# Reviewing antibody substitutions against a phage integrase SAM-like domain

Target, a phage integrase SAM-like domain-containing protein from Flavobacteriaceae: MASIQTVLMNKPNRRMFYPIAIRITKDRKSSYIFTGQYIDKLQWNDAKGQVRKSHPDALSINQLIYKKLSDVEPG

Starting antibody Fv: VH: EVQLVQSGRGLVRPGGSLRLSCAASGFTFDDHIMSWVRQGPGMGLEWVSTINPDDGDAYYVDSVKGRFTISRDNSKDTLFLHMTSLRAEDTAVYYCAKIQVLSDNSILFDSWGQGTLVTVSS VL: DIVMTQSPSTLSASVGDRVTITCRASQSISDYLAWYQQKPGKAPKLLMYKASTLQTGVPSRFSGSGSGTEFTLTISSLQTDDFATYYCQKSKGAQLTFGPGTKVEIK

Predicted structure:
Amino acid sequence: MASIQTVLMNKPNRRMFYPIAIRITKDRKSSYIFTGQYIDKLQWNDAKGQVRKSHPDALSINQLIYKKLSDVEPG
Amino acid sequence: EVQLVQSGRGLVRPGGSLRLSCAASGFTFDDHIMSWVRQGPGMGLEWVSTINPDDGDAYYVDSVKGRFTISRDNSKDTLFLHMTSLRAEDTAVYYCAKIQVLSDNSILFDSWGQGTLVTVSS
Amino acid sequence: DIVMTQSPSTLSASVGDRVTITCRASQSISDYLAWYQQKPGKAPKLLMYKASTLQTGVPSRFSGSGSGTEFTLTISSLQTDDFATYYCQKSKGAQLTFGPGTKVEIK
């Protein structure tokens, strides 16, 4: 059984922003699909797996994450 | 217009406690990170604490950890700072500040309250 | 934690002078640096962000430059309204650290 979770990766880019990825875990092994989005840790809601509403682009980034999640999960 | 109206001055003895308040208007309080910044007599600005709007997750400068608690009441558009175990070095003007986050992830203090003087002395 | 420093701590100048203030970070902060102006008895005011972008309403005599660990604020021709204390601020991350300030005084 695979589990799917949106996570903030712990290795930042040169500007010290963290990549948003979808982690797929099966048989205690993880693989990652990167969303191409980078965010400050302050703006990440880890419990909800989404960008906080205090960010001006929260709606658009969260919609992108949701689209990526739907592409990984069969209907 | 954005307004941040703070509680009046406080005088307290060392070891005492005080709660500061900041009433916000002119913006959607629930969508914004809020912060406290202090300035000791003749001193520079020191960031004290920041609180997220959605889950109340908060951050503090090391010198106040375990003594100060930032909180917010989103139903009343009000920010608080609960200060305990106060020391002489906590004497400062305390500013309530609104954070603006930009698309490039800049975190800026774009609006400030009038300041509240807190004096900690025997 | 990233330490912010400023130089000079105090600067005496006359109206019309070109004034330059330096801010340094102990580690690279890229261009995530903001500048604030504070007059006596008043709250600070945001002047510029991203090292060089002026806030709305700030006169064009103010300019900024720098990236990484070293930043400058320049006032090209000092006016009476510009006598104040200037603070830099690391404008990313949870620790929103200020520099110690540079006071610009009338000579």

Numbering is sequential along each chain. Antibody residues are marked VH or VL, and unmarked residues belong to the target. All structures and outcomes here are model predictions, with no experimental test behind them.

The site is mostly loops, with Leu42 and Gln43 in a helix. In the starting design, VL meets Arg15, Met16 and Phe17. CDR-H3 reaches across Phe17, Asp40, Leu42, Gln43 and the stretch from His55 to Asp57, while CDR-H2 faces Arg52 and its neighbours.

## VL K92Y

For VL K92Y, the predicted call is better binding. VL Lys92, in CDR-L3, touches Met16 and hydrogen-bonds to the Arg15 backbone. Tyrosine gives up that bond but rests against both Met16 and Phe17, and VH Asn105 gains contact with Ile39. An aromatic ring probably suits this nonpolar pair better than a charged side chain does. The variant becomes the best design so far.

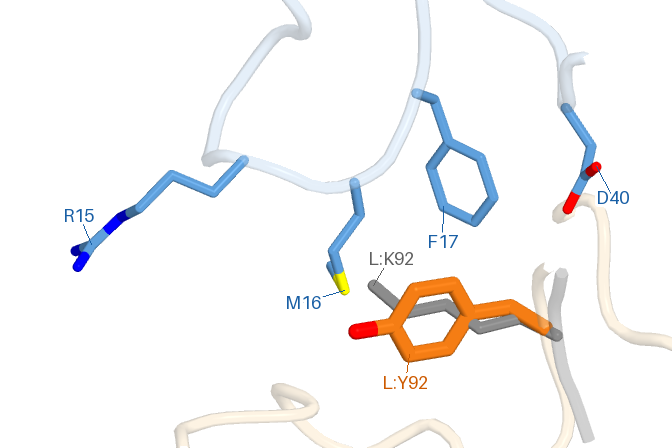
VL K92Y beside Arg15, Met16, Phe17 and Asp40, with the old side chain gray, the new one orange and target residues blue. The close-ups each come from a single predicted structure, whose polar contacts are dashed; the text follows the consensus of the predictions, so the two can differ.

## VH D104P / VL Y92F

Between VH D104P / VL Y92F and the best design so far, the predicted advantage lies heavily with the latter. VH Asp104 only grazes Phe17, whereas proline packs against it and makes a backbone hydrogen bond to His55. VL Phe92 keeps Met16 but loses Phe17. Proline may constrain CDR-H3 unfavorably, or the tyrosine hydroxyl may matter; the pair cannot separate these possibilities. Neither is kept.

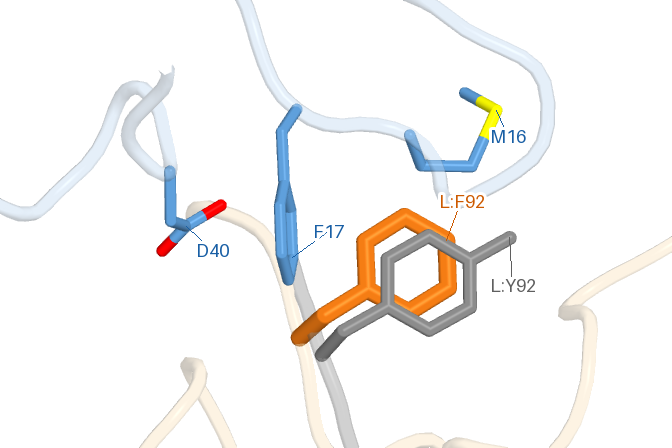
VL Y92F with Met16, Phe17 and Asp40.

## VH D54T

With VH D54T, the modelled complex seems far more loosely bound. VH Asp54, in CDR-H2, lies against Arg52 and forms a salt bridge with it. The variant cannot be placed reliably, so its contacts are unknown. Threonine has no charge to pair with arginine, a likely reason for the loss. Aspartate stays.

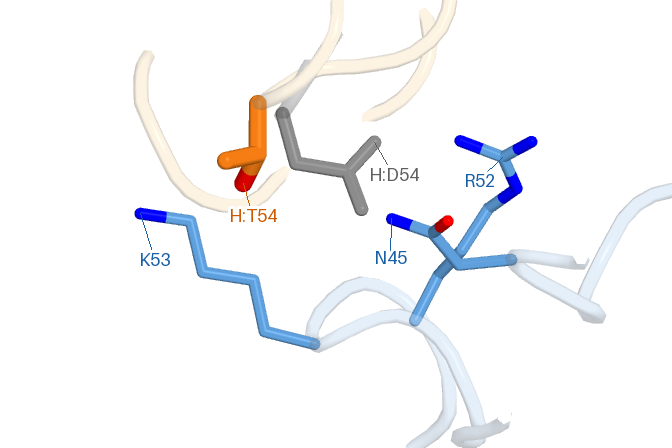
VH D54T with Asn45, Arg52 and Lys53.

## VL Y92V

VL Y92V is predicted to disfavor binding. Valine still touches Phe17 but no longer Met16, and VH Asn105 loses Ile39. A small branched side chain apparently cannot cover the surface that tyrosine spans, and it is dropped.

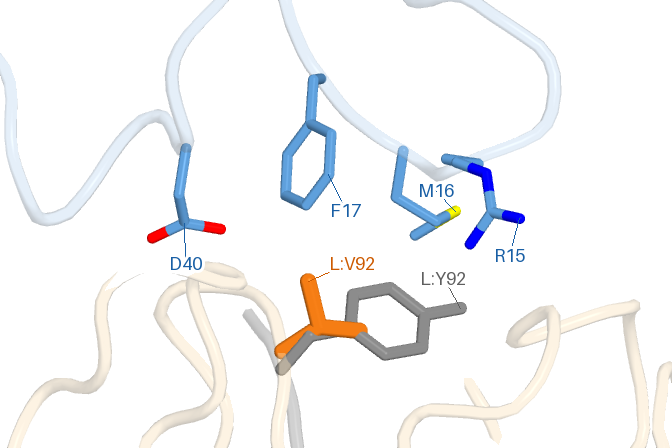
VL Y92V with Arg15, Met16, Phe17 and Asp40.

## VL Y92M

Against the best design so far, VL Y92M is computed to bind worse. Methionine reaches both Met16 and Phe17, just as tyrosine does, so the contacts alone do not explain the result. A rigid, flat ring may fit more closely than a flexible chain. Tyrosine stays.

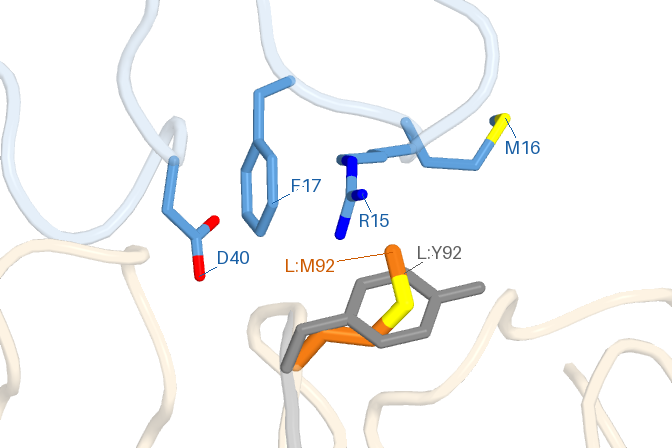
VL Y92M with Arg15, Met16, Phe17 and Asp40.

## VH N52Q/S103H

The VH N52Q/S103H variant looks like an improvement in predicted binding. VH Gln52, one methylene longer than asparagine, keeps the Arg52 contact and adds a hydrogen bond to the Leu42 backbone. VH His103 preserves serine's hydrogen bond to Asp57 while laying its ring against Pro56 and Asp57. Nearby, VH Asp54 gains Lys53 and VH Pro53 loses Ser54. Each substitution adds a contact without sacrificing its old one, and either could account for the gain. Both are carried forward.

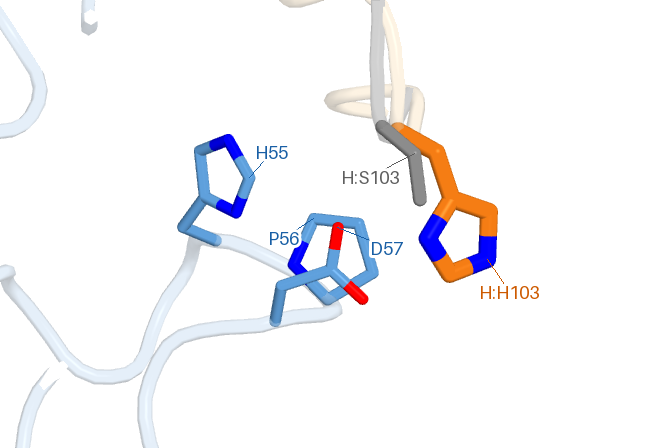
VH S103H with His55, Pro56 and Asp57.

## VH V101W/D104Y

For VH V101W/D104Y, the predicted call is much weaker binding. VH Trp101 meets the same Gln43, His55 and Pro56 as valine, and VH Tyr104, like aspartate, only brushes Phe17. VH His103 loses its packing against Asp57 and VH Asn105 its bond to the Tyr38 backbone, although VL Tyr32 gains Arg15. The added bulk seems to unsettle CDR-H3 without finding new partners for it. Both are discarded.

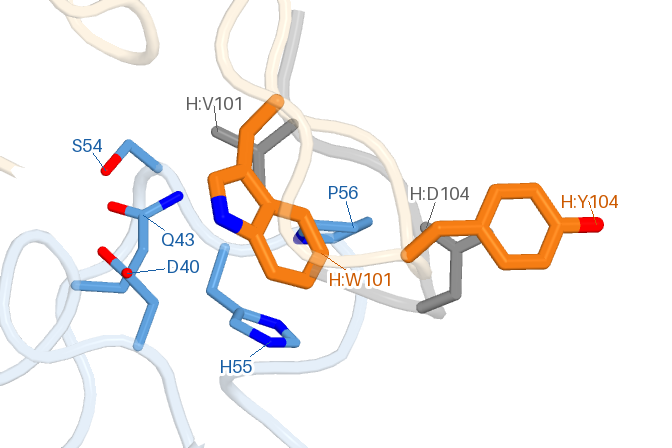
VH V101W/D104Y with Asp40, Gln43, Ser54, His55 and Pro56.

## VH I33L/H103S

VH I33L/H103S and the best design so far are roughly tied in predicted binding. VH Leu33 keeps isoleucine's contact with Leu42 but loses Ser54. VH Ser103 retains the Asp57 hydrogen bond without histidine's packing, and VH Pro53 and VH Asp54 lose Lys53. These contacts may count for little, which would point to VH Gln52 as the source of the earlier gain, but the leucine could be masking a cost. The pair is not adopted.

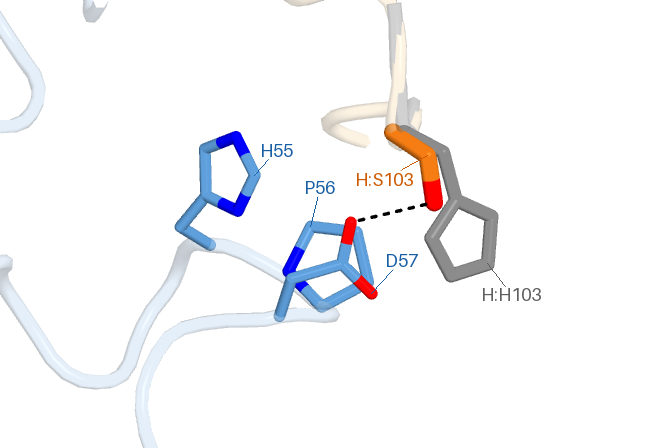
VH H103S with His55, Pro56 and Asp57.

## VH Q52W/I107Y

With VH Q52W/I107Y, the modelled complex seems more loosely bound. VH Trp52 keeps glutamine's contacts and also packs against Leu42. VH Tyr107 replaces isoleucine's packing on Asp40 and Leu42 with hydrogen bonds to Asp40 and Gln43. Among other shifts, VH Ile33 loses Leu42 and VH Asp54 loses its salt bridge to Arg52. Large rings here may displace contacts worth more than those they add. Neither is kept.

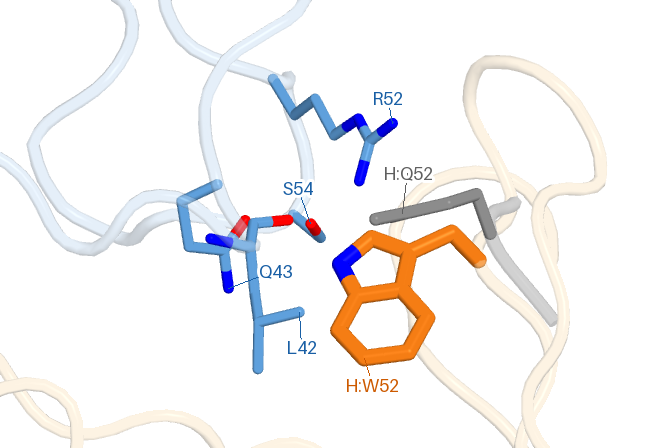
VH Q52W with Leu42, Gln43, Arg52 and Ser54.

## VL S30N/Q95P

VL S30N/Q95P is predicted to favor binding. VL residue 30 touches Met16 as either serine or asparagine, and VL residue 95 makes no lasting target contact in either form. The contacts therefore leave the gain unexplained. Proline might steady CDR-L3, but no variant isolates it. Both substitutions join the best design so far.

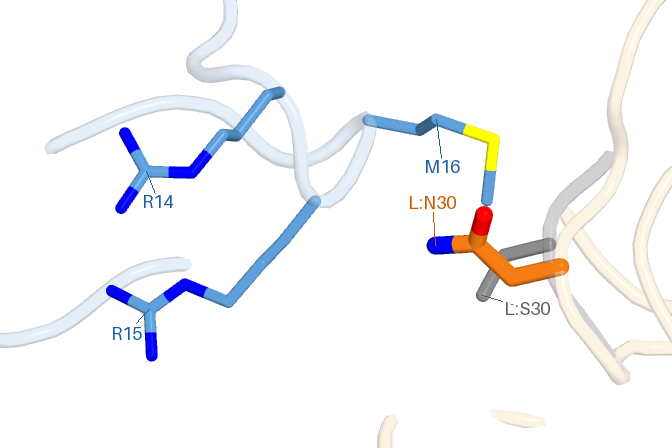
VL S30N with Arg14, Arg15 and Met16.

## VH N105L / VL Y92N

Against the best design so far, VH N105L / VL Y92N is computed to bind worse. VH Asn105 touches Phe17 and hydrogen-bonds to His55 and the Tyr38 backbone; leucine packs against Phe17 and His55 but makes neither bond. VL Asn92 trades Met16 and Phe17 for a bond to the Arg15 backbone. CDR-L1 gains contacts with Arg15, while VH loses packing on Leu42, His55 and Asp57. Each position plausibly has the wrong chemistry for its surroundings, though their shares are unknown. Both are dropped.

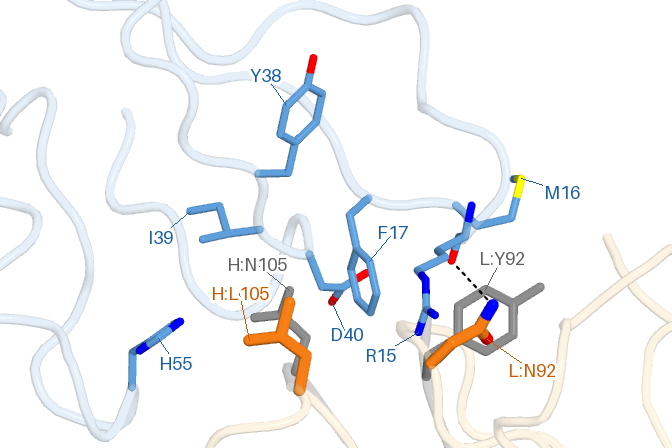
VH N105L / VL Y92N with Arg15, Met16, Phe17, Tyr38, Ile39, Asp40 and His55.

## VL N30D

The VL N30D variant looks like a wash in predicted binding. Aspartate exchanges asparagine's Met16 contact for a salt bridge with Arg15. The new charge pair may only just repay the lost packing and the cost of shedding water. Asparagine stays.

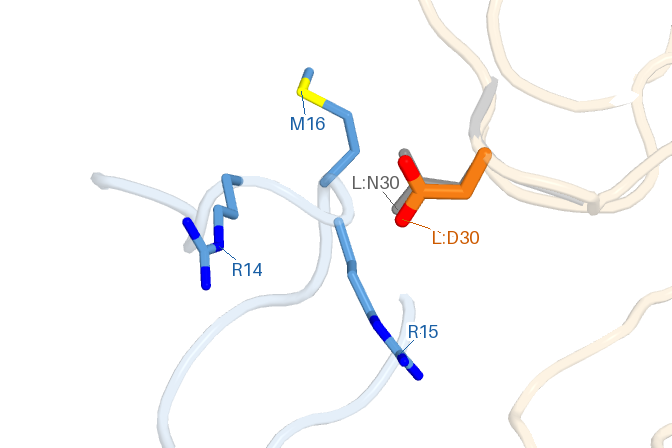
VL N30D with Arg14, Arg15 and Met16.

## VH D30L/D54Q

For VH D30L/D54Q, the predicted call is weaker binding. The backbone hydrogen bond from VH Asp30 to Lys53 disappears, and leucine finds no stable partner. VH Gln54 merely skims Lys53, giving up aspartate's salt bridge to Arg52 and hydrogen bond to Asn45. VH Ile33 also loses Leu42. The result agrees with VH D54T in suggesting a need for the carboxylate, though VH Leu30 may contribute. Neither is kept.

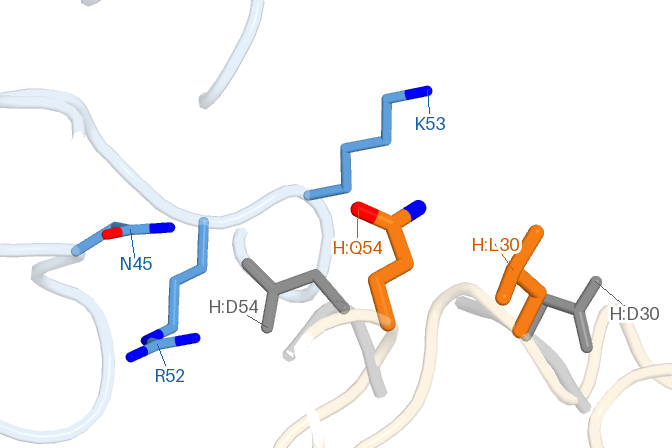
VH D30L/D54Q with Asn45, Arg52 and Lys53.

## VH I107F

Between VH I107F and the best design so far, the predicted advantage goes to the latter. Phenylalanine keeps Asp40 and Leu42 and adds Gln43, and VL Ala94 gains Leu42. However, VH Ile33 loses Leu42 and VH Asn105 loses its bond to the Tyr38 backbone. As may have happened with tyrosine here, the ring appears to gain contacts at its neighbours' expense. Isoleucine stays.

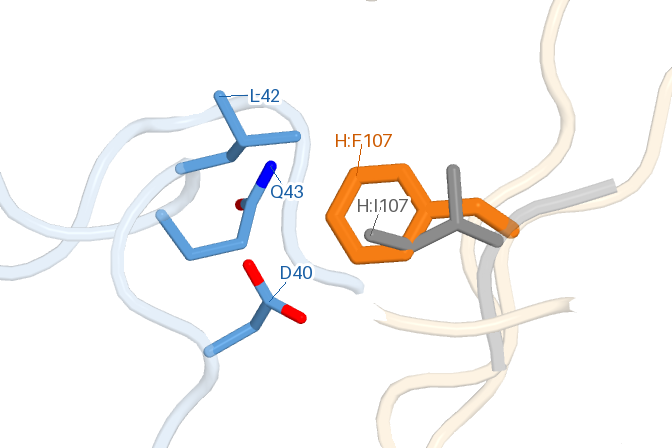
VH I107F with Asp40, Leu42 and Gln43.

## VH D104G / VL I29P

With VH D104G / VL I29P, the modelled complex seems less tightly bound. VH residue 104 remains at the fringe of the interface, VL residue 29 loses a faint touch on Met16, and VL Asn30 gains a bond to the Arg14 backbone. These small changes hardly explain the loss. Glycine loosens a backbone and proline restricts it, so altered loop shape is a possible cause. Both are discarded.

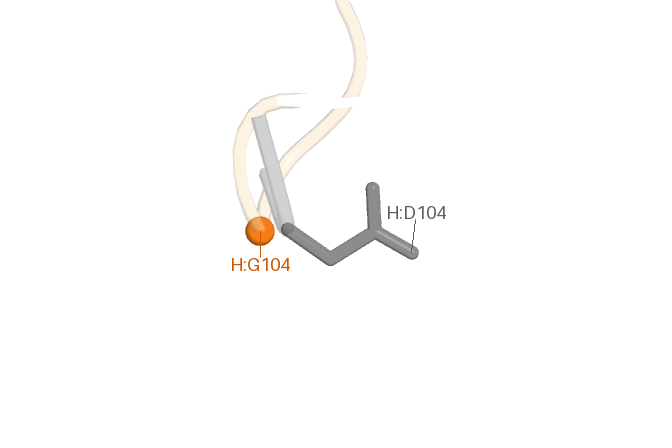
VH D104G, with no target residue near enough to be drawn.

## VH D57S/N105V

VH D57S/N105V is predicted to disfavor binding strongly. VH Ser57 loses aspartate's salt bridge to Arg52. VH Val105 packs against Phe17 and Asp40 but cannot supply asparagine's bonds to Tyr38 and His55. Other CDR-H3 residues lose packing on Asp40, His55 and Asp57, while CDR-L1 gains bonds to the Arg14 and Arg15 backbones. Removing polar anchors from two loops probably explains the size of the drop. Neither substitution is kept.

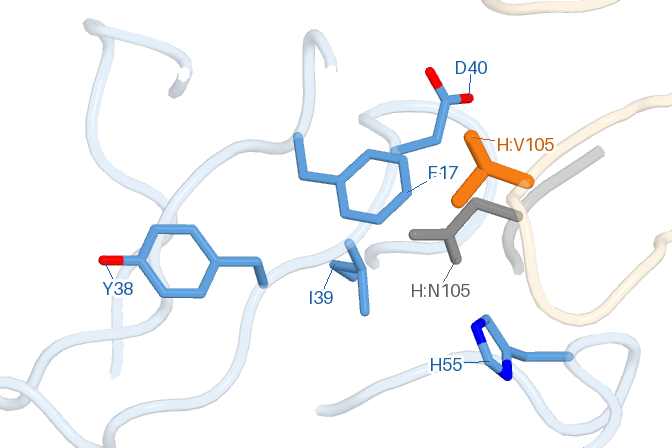
VH N105V with Phe17, Tyr38, Ile39, Asp40 and His55.

## VL Y32W

Against the best design so far, VL Y32W is computed to bind about equally well. Both rings rest against Met16 and Phe17, so the larger indole seems to fit without adding anything useful. Tyrosine stays.

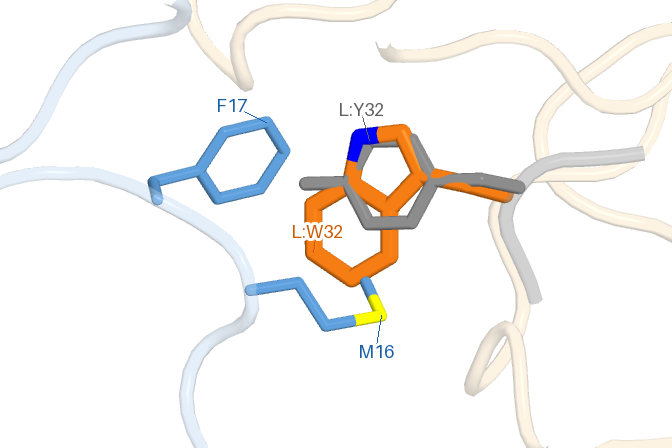
VL Y32W with Met16 and Phe17.

## The final design and what the target wants

The best design overall carries VH N52Q/S103H and VL S30N/K92Y/Q95P. It is predicted to bind far better than the start, with moderate confidence in the modelled interface.

Final sequences: VH: EVQLVQSGRGLVRPGGSLRLSCAASGFTFDDHIMSWVRQGPGMGLEWVSTIQPDDGDAYYVDSVKGRFTISRDNSKDTLFLHMTSLRAEDTAVYYCAKIQVLHDNSILFDSWGQGTLVTVSS VL: DIVMTQSPSTLSASVGDRVTITCRASQSINDYLAWYQQKPGKAPKLLMYKASTLQTGVPSRFSGSGSGTEFTLTISSLQTDDFATYYCQKSYGAPLTFGPGTKVEIK

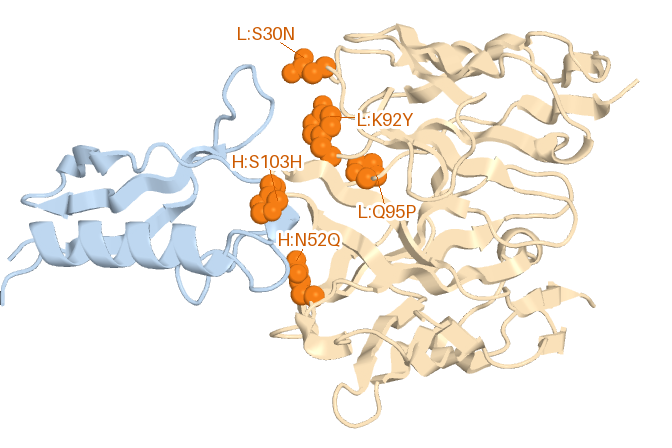
The whole final complex, with the target pale blue, the binder pale orange and side chains that differ from the start as orange spheres.

The predictions favor aromatic cover over Met16 and Phe17. Tyrosine is the best residue tried at VL 92, and either tyrosine or tryptophan serves at VL 32. Around Arg52 they favor an acidic CDR-H2, where VH Asp54, VH Asp55 and VH Asp57 all form salt bridges; the evidence is clearest for VH Asp54. An extra salt bridge from VL 30 to Arg15 brings no predicted gain.

Between these patches, the favored design uses modestly sized side chains. VH Ile33 and VH Ile107 meet Leu42, and VH Val101 sits against Gln43, His55 and Pro56. Hydrogen bonds run from VH Gln52 to the Leu42 backbone, from VH Asn105 to His55 and the Tyr38 backbone, and from histidine or serine at VH 103 to Asp57.

The predictions argue against neutralizing VH Asp54, replacing VL Tyr92 with a nonaromatic residue, or putting a ring at VH 107. With less certainty, because these changes came in pairs, they also discourage tryptophan at VH 52 or VH 101, nonpolar residues at VH 105, replacement of VH Asp104, and proline at VL 29.